# A minibinder against a Lactobacillaceae nitroreductase domain protein

The target is a nitroreductase domain-containing protein from Lactobacillaceae.

Target sequence: MEFAKVLQHRRAIRHFNADPISVNTLHSIVAAAQQAPSWGDSQPWRVTIATGDTLVRIKAAHQKRAQAGVTGNAELAPTNPVWPAASRHNTQEWSTGIHHFLGAQADHLDASQATLFNAPVLVYLTIPQGSPVWSVYDLGAFGQTLMLAAADYGVDSMPAYELVKYPDIVRQFTELPADQLLVMGIALGHRQADRLNDYPAGRTDTHQILTIKD

Starting binder: DDDDDDSEESKKFFEALLDAADTAYEIGDRKALKALIKIAEKYAKKGNKNAKKTLKEVLALYYEGNLI

Predicted starting complex, target first:
Amino acid sequence: MEFAKVLQHRRAIRHFNADPISVNTLHSIVAAAQQAPSWGDSQPWRVTIATGDTLVRIKAAHQKRAQAGVTGNAELAPTNPVWPAASRHNTQEWSTGIHHFLGAQADHLDASQATLFNAPVLVYLTIPQGSPVWSVYDLGAFGQTLMLAAADYGVDSMPAYELVKYPDIVRQFTELPADQLLVMGIALGHRQADRLNDYPAGRTDTHQILTIKD
Amino acid sequence: DDDDDDSEESKKFFEALLDAADTAYEIGDRKALKALIKIAEKYAKKGNKNAKKTLKEVLALYYEGNLI
């Protein structure tokens, strides 16, 4: 796939079909993601992938807790619950837009979240406990590279707080080492035809975010 | 209802609705958030400016952090 097409194709997918992704494809995607830069080539990222029986157990436990309305306790807590003005505007436009786009199907978003998007693969991204804040930046570069590589292999993705919302569930079934901080999750799969997948996220006009000083 | 949308009563009502939405969000009560959205939508469709502003804020709470 041409790189410009990969950039356009990669978008958040909220409902996947059950088609599996081969171990070789998963390995290739992660290997490509390792080309991401990091501070001092520190390469702080670790990847744990849940499939098969591990995935089934995570999904069952997650769904029970989500349907009970249990508050999340992610290990990397949200640090800015109040958006600055420009970001607040963008978030409000996105939320209003997707709400009106989905109409009656907005109710399906909660079911999608509770079932972890029906994804056949969950990717957990971790860094060593006590890592500097720049390792979180590096993990973001790794995660974006991973999603772009997935798109090049014809694999769709959803970067989702929901995957790490209940970290005790993740740790129970993946046995993540205690010296790793669970930061973020990415669901991988192939999109199912579903209106949940069809809302195009907007982008601020480039002239509003770019200043060139000559 | 076009003369009522900037009244002090209207501002107080939708401020209270937003306070309820903040509380529902904090405790994870998504059914309450949906109910508050429906109330705000009803008045926003009638042109109430306070309802339109509040609706955007409650929708951001409802979809925030759970969808990227």

Nothing here is measured experimentally; the structures and the effects on binding are all computational predictions.

## The third helix and the tail

The first variant is K56Q+L67W. Binder K56, in helix 3, grazes target Q92, E93 and T96, while L67, in the C-terminal tail, rests on target W94. The prediction: essentially no change in binding, so the start remains the running best. Q56 stays peripheral. W67 reaches target P159, A160 and Y161 as binder I68 moves from P159 to W94, a trade that may roughly balance.

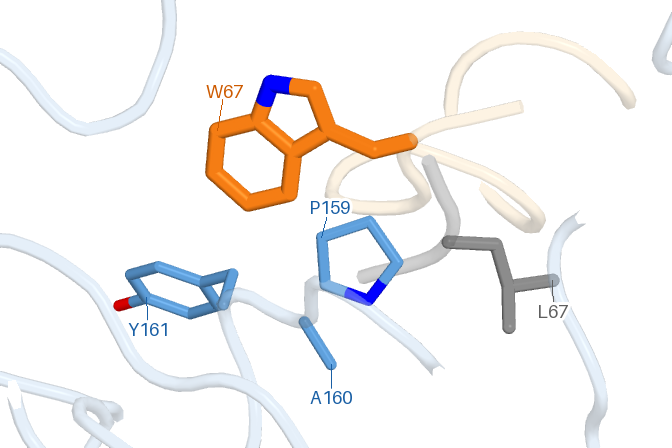
L67W near target P159, A160 and Y161, with the old binder overlaid on the new pose, the old side chain gray, the new orange and target residues blue. In every panel, a dashed line is a polar contact in that particular model; the discussion ignores those that don't recur across predictions.

In E26W+L59I, binder E26 in helix 1 has no steady partner, whereas L59 in helix 3 lies against target T96 and H99. The pair is likely detrimental to binding and is dropped. W26 finds no partner either, and I59 touches target S95 and H99 but loses T96. A branch nearer the backbone may fit this helical surface less well.

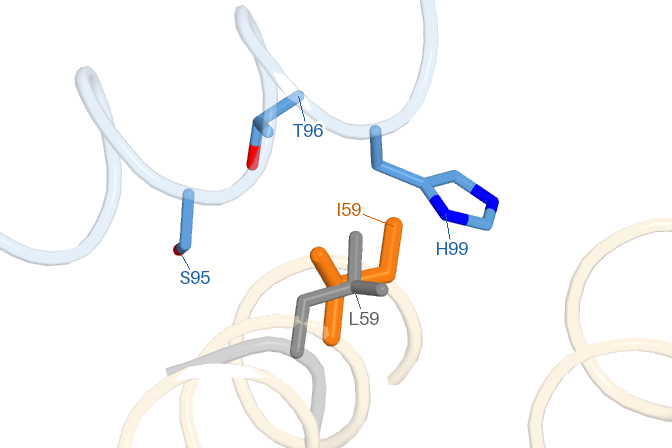
L59I beside target S95, T96 and H99.

L59S+A60N changes the same leucine and its neighbor A60, which sits against target Q92. This variant may well bind far less tightly than the running best. No reliable pose emerges, though serine plausibly offers too little nonpolar surface to replace leucine.

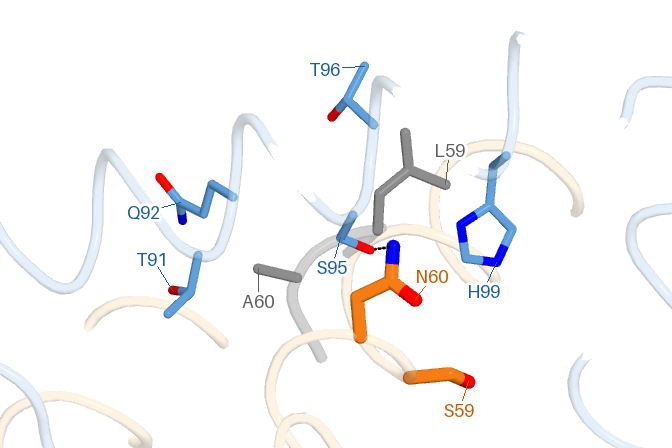
L59S+A60N with target T91, Q92, S95, T96 and H99.

L59K+I68Q alters the leucine along with the binder's last residue, which touches target P159 and hydrogen-bonds through its backbone to target R14. In the model, the pair appears to disfavor binding strongly. The binder cannot be placed with confidence; a charge where leucine packed is one possible cause.

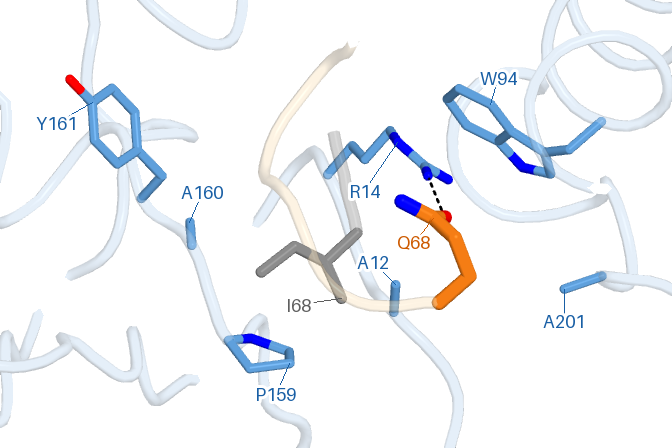
I68Q among target A12, R14, W94, P159, A160, Y161 and A201.

E64D+L67F changes two tail residues: E64 brushes target P81 and W83, and L67 rests on target W94. When the pair is introduced, predicted binding improves, giving a new running best. D64 only skims target T79, but F67 settles on target P159 and M184, and binder I68 leaves P159. Binder N66 and the A60 backbone gain hydrogen bonds to target R14 and S95, respectively. A phenyl ring may suit this nonpolar patch better than leucine or bulkier tryptophan, although D64 could contribute.

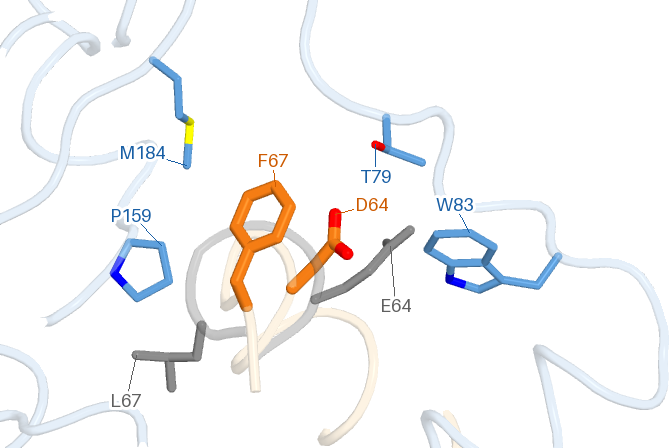
E64D+L67F with target T79, W83, P159 and M184, the old binder overlaid on the new pose.

In Y25H+I68E, binder Y25 in helix 1 grazes target T79 and P81, while I68 now lies on target W94 and A201, with a backbone hydrogen bond to target R203. The prediction: a better binder, and both changes are carried forward. H25 merely brushes target N80. E68 keeps the isoleucine's contacts and adds a salt bridge to target R14 and a hydrogen bond to W94, while binder K56 pairs with target E93. The gain plausibly comes from satisfying polar groups without sacrificing packing.

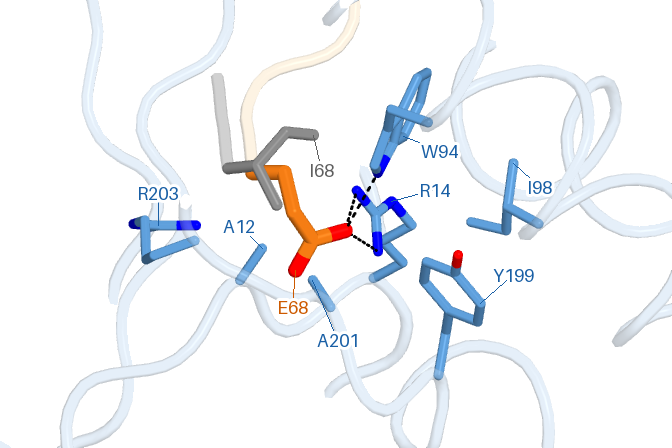
I68E among target A12, R14, W94, I98, Y199, A201 and R203.

## The face against the target's helices

R30S+K34E replaces two helix 2 residues that form salt bridges with target D110 and D107, respectively. Relative to the running best, it is likely very detrimental to binding. The model finds no dependable pose, perhaps because an acidic patch that faced two positive charges now faces a negative one.

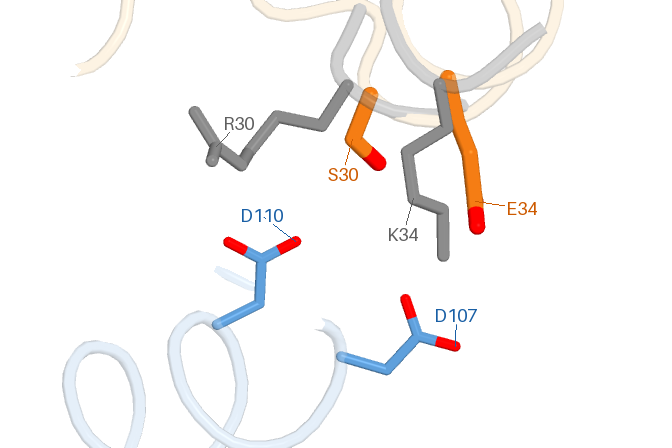
R30S+K34E near target D107 and D110, the variant overlaid on the earlier design's pose.

In Y62E+N66G, binder Y62 hydrogen-bonds to target D110, while N66 touches target W94 and hydrogen-bonds to target Q113. The variant is expected to bind much less tightly. Its placement is uncertain, but glutamate could repel D110, and glycine could loosen the tail.

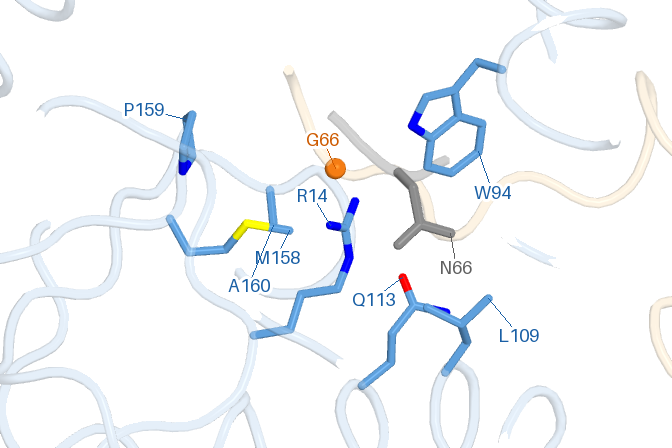
N66G with target R14, W94, L109, Q113, M158, P159 and A160.

K56Q+L59S changes the lysine paired with target E93 and the leucine on target T96 and H99. Together they appear to disfavor predicted binding strongly. Q56 makes only glancing contacts, and S59 packs against target S95 alone. Both variants containing S59 fare badly, which suggests that the leucine's bulk matters, though a salt bridge is also lost here.

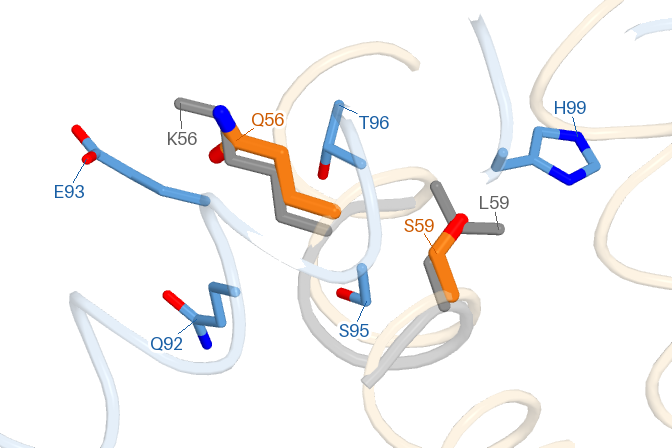
K56Q+L59S beside target Q92, E93, S95, T96 and H99.

Y63V+E68V replaces the glutamate paired with target R14 and a helix 3 tyrosine that nestles among target W94, S95, I98, H99 and L109, hydrogen-bonding to H99. With these changes, modelled binding is greatly weakened. V63 reaches only W94 and S95, and V68 keeps its packing without the side-chain polar bonds. Valine seems too short for one site and too nonpolar for the other.

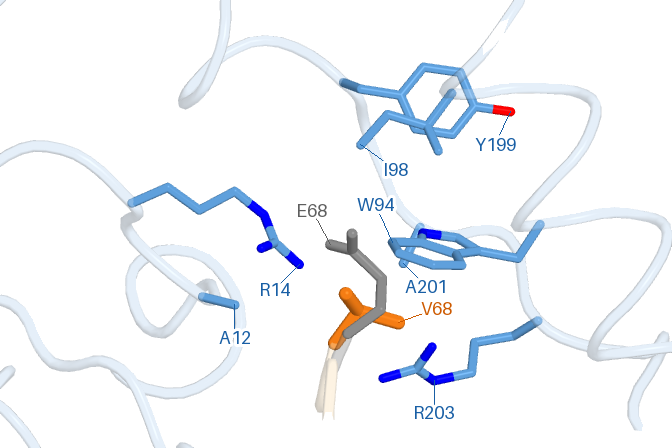
E68V among target A12, R14, W94, I98, Y199, A201 and R203.

In E26Q+K56R, binder E26 grazes target T71, and K56 pairs with target E93. The prediction: no real change in binding, so the running best stands. Q26 remains marginal, while R56 keeps the salt bridge and leans on target Q92. Either positive side chain seems to serve.

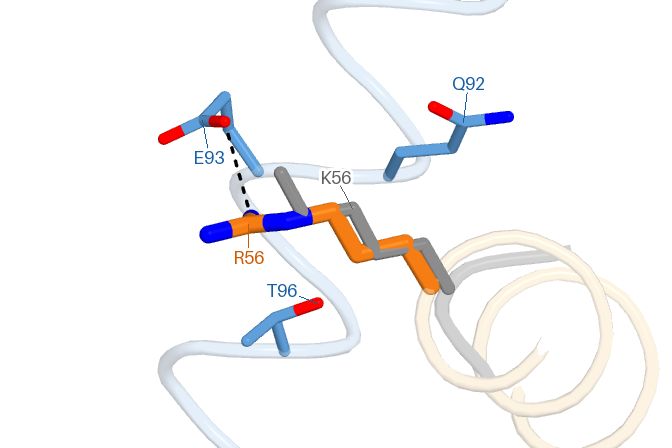
K56R beside target Q92, E93 and T96.

## The tail's site and the interface rim

A60H+E68L changes the terminal glutamate and the alanine that touches target Q92 and hydrogen-bonds through its backbone to target S95. The pair is likely to be highly detrimental to binding. H60 bonds to target T91 instead of S95, and L68 loses the polar links to target R14 and W94. Crowding at binder position 60 and those lost links could both contribute.

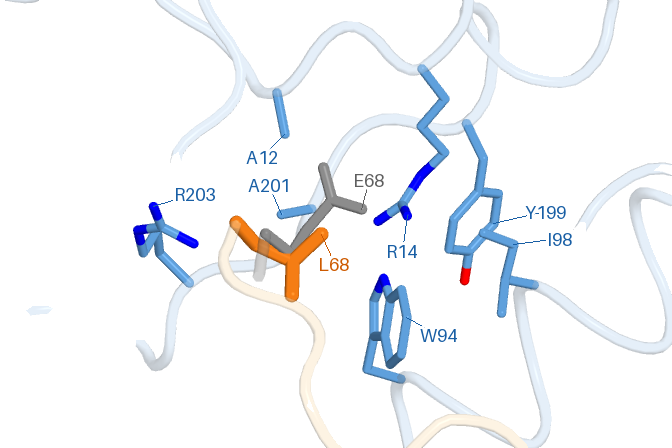
E68L among target A12, R14, W94, I98, Y199, A201 and R203.

E41Q+E68M alters the same terminal residue and E41 in helix 2, which hydrogen-bonds to target H99. By prediction, this variant may well bind less tightly. Q41 hardly reaches H99, and M68 adds packing on target Y199 but gives up the glutamate's side-chain bonds. The extra packing apparently fails to repay the polar losses.

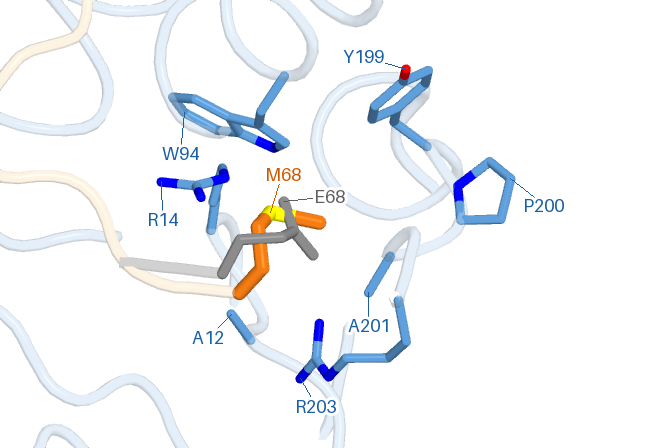
E68M among target A12, R14, W94, Y199, P200, A201 and R203.

R30F+E68K changes the binder's salt-bridge partners for target D110 and R14. The combination appears to disfavor computed binding sharply. F30 makes no lasting contact, and K68 retains only packing on target W94 and the backbone bond to target R203. Lysine near R14 probably turns attraction into repulsion.

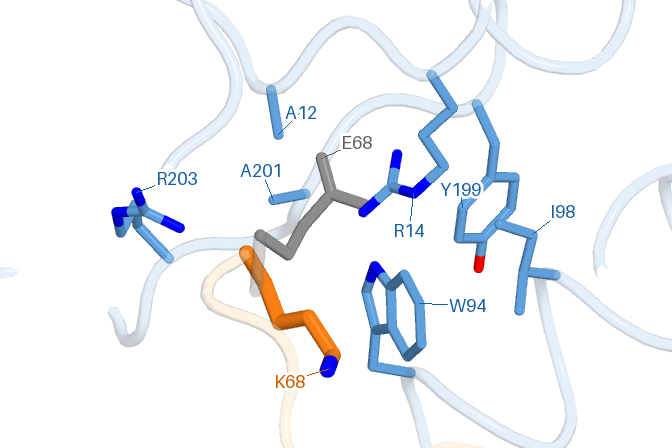
E68K among target A12, R14, W94, I98, Y199, A201 and R203.

In D22Y+N66M, binder D22 in helix 1 has no stable contact, while N66 touches target W94 and hydrogen-bonds to target Q113. When both changes enter the running best, predicted binding improves, and they are kept. Y22 also lacks a partner, but M66 lies against target L109 and Q113. Its flexible nonpolar chain may be worth more than the lost hydrogen bond, although an indirect effect of Y22 cannot be excluded.

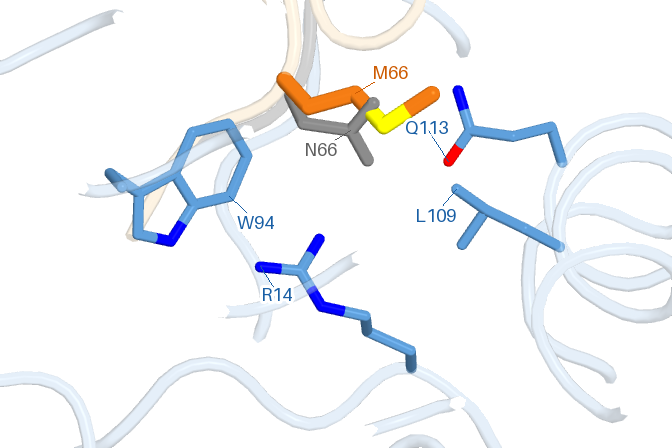
N66M with target R14, W94, L109 and Q113.

I27K+E68Q changes a helix 1 residue whose backbone bonds to target T71, plus the glutamate paired with target R14. The prediction: about the same binding, and neither change is kept. K27 preserves the backbone bond, and Q68 hydrogen-bonds to target R14 and W94. Hydrogen bonding may therefore matter more here than a full negative charge.

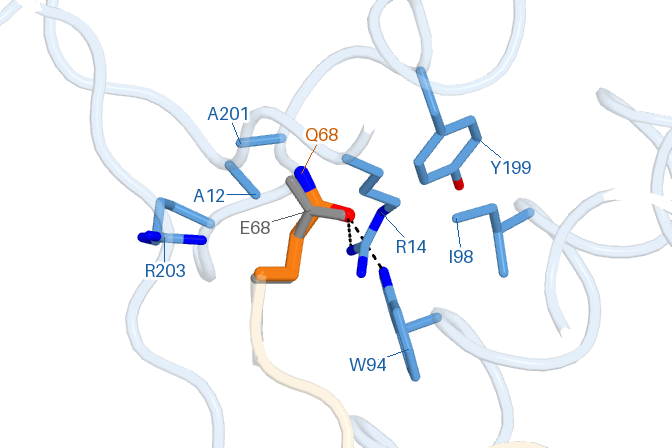
E68Q among target A12, R14, W94, I98, Y199, A201 and R203.

A60N+E68F replaces the alanine bonded to target S95 and the glutamate bonded to target R14 and W94. It is likely detrimental to binding. N60 hydrogen-bonds to target T91 and S95, while F68 moves onto target P159 and M184 and binder F67 shifts to target T91 and W94. The two rings seem to compete for one patch.

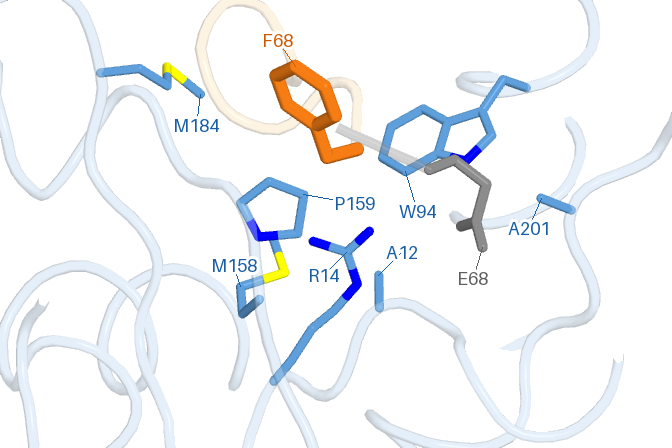
E68F among target A12, R14, W94, M158, P159, M184 and A201.

In D2P+R30K, binder D2 in the N-terminal loop has no steady contact, while R30 lies against target D110 in a salt bridge. The pair appears binding-neutral in the model and is not kept. P2 stays unengaged, and K30 only grazes D110. That particular bridge may be dispensable while a positive charge remains nearby.

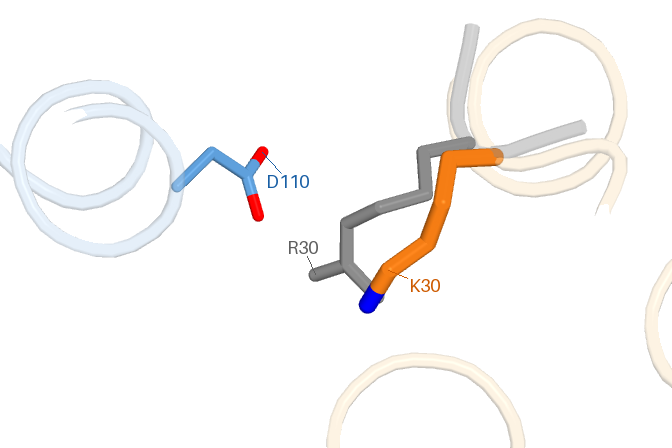
R30K beside target D110.

## The whole interface

The overall best design carries D22Y+Y25H+E64D+N66M+L67F+I68E. It is predicted to bind far better than the start, and its interface is modelled with confidence.

Final binder: DDDDDDSEESKKFFEALLDAAYTAHEIGDRKALKALIKIAEKYAKKGNKNAKKTLKEVLALYYDGMFE

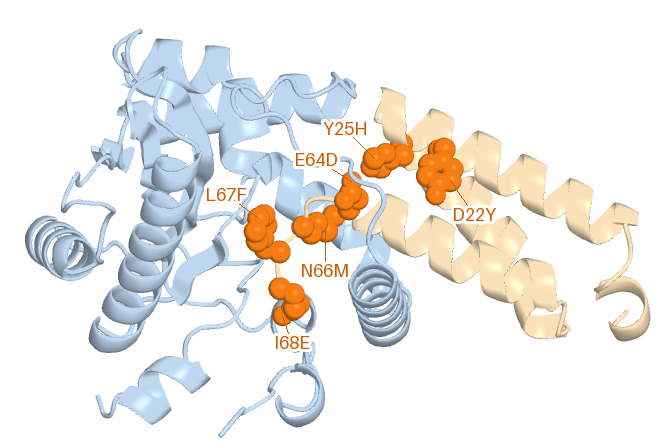
The final complex, with the target pale blue, the binder pale orange and side chains that differ from the start as orange spheres.

Because changes come in pairs, preferences at single positions are inferences. On helix 3, the predictions favor leucine at 59 and tyrosine at 63 against the target helix bearing W94 to H99, with a small residue at 60. Around them, they favor binder E41 and Y62 hydrogen-bonding to target H99 and D110, and positive side chains at 30 and 34 facing target D107 and D110.

In the tail, the predictions favor methionine at 66 against target L109 and Q113, phenylalanine at 67 on target P159 and M184, and glutamate or glutamine at 68 to bond with target R14 and W94. They disfavor variants that shrink binder residues 59 or 63, enlarge 60, bring negative charge to the target's acidic patch, or end the tail with a nonpolar or positive side chain.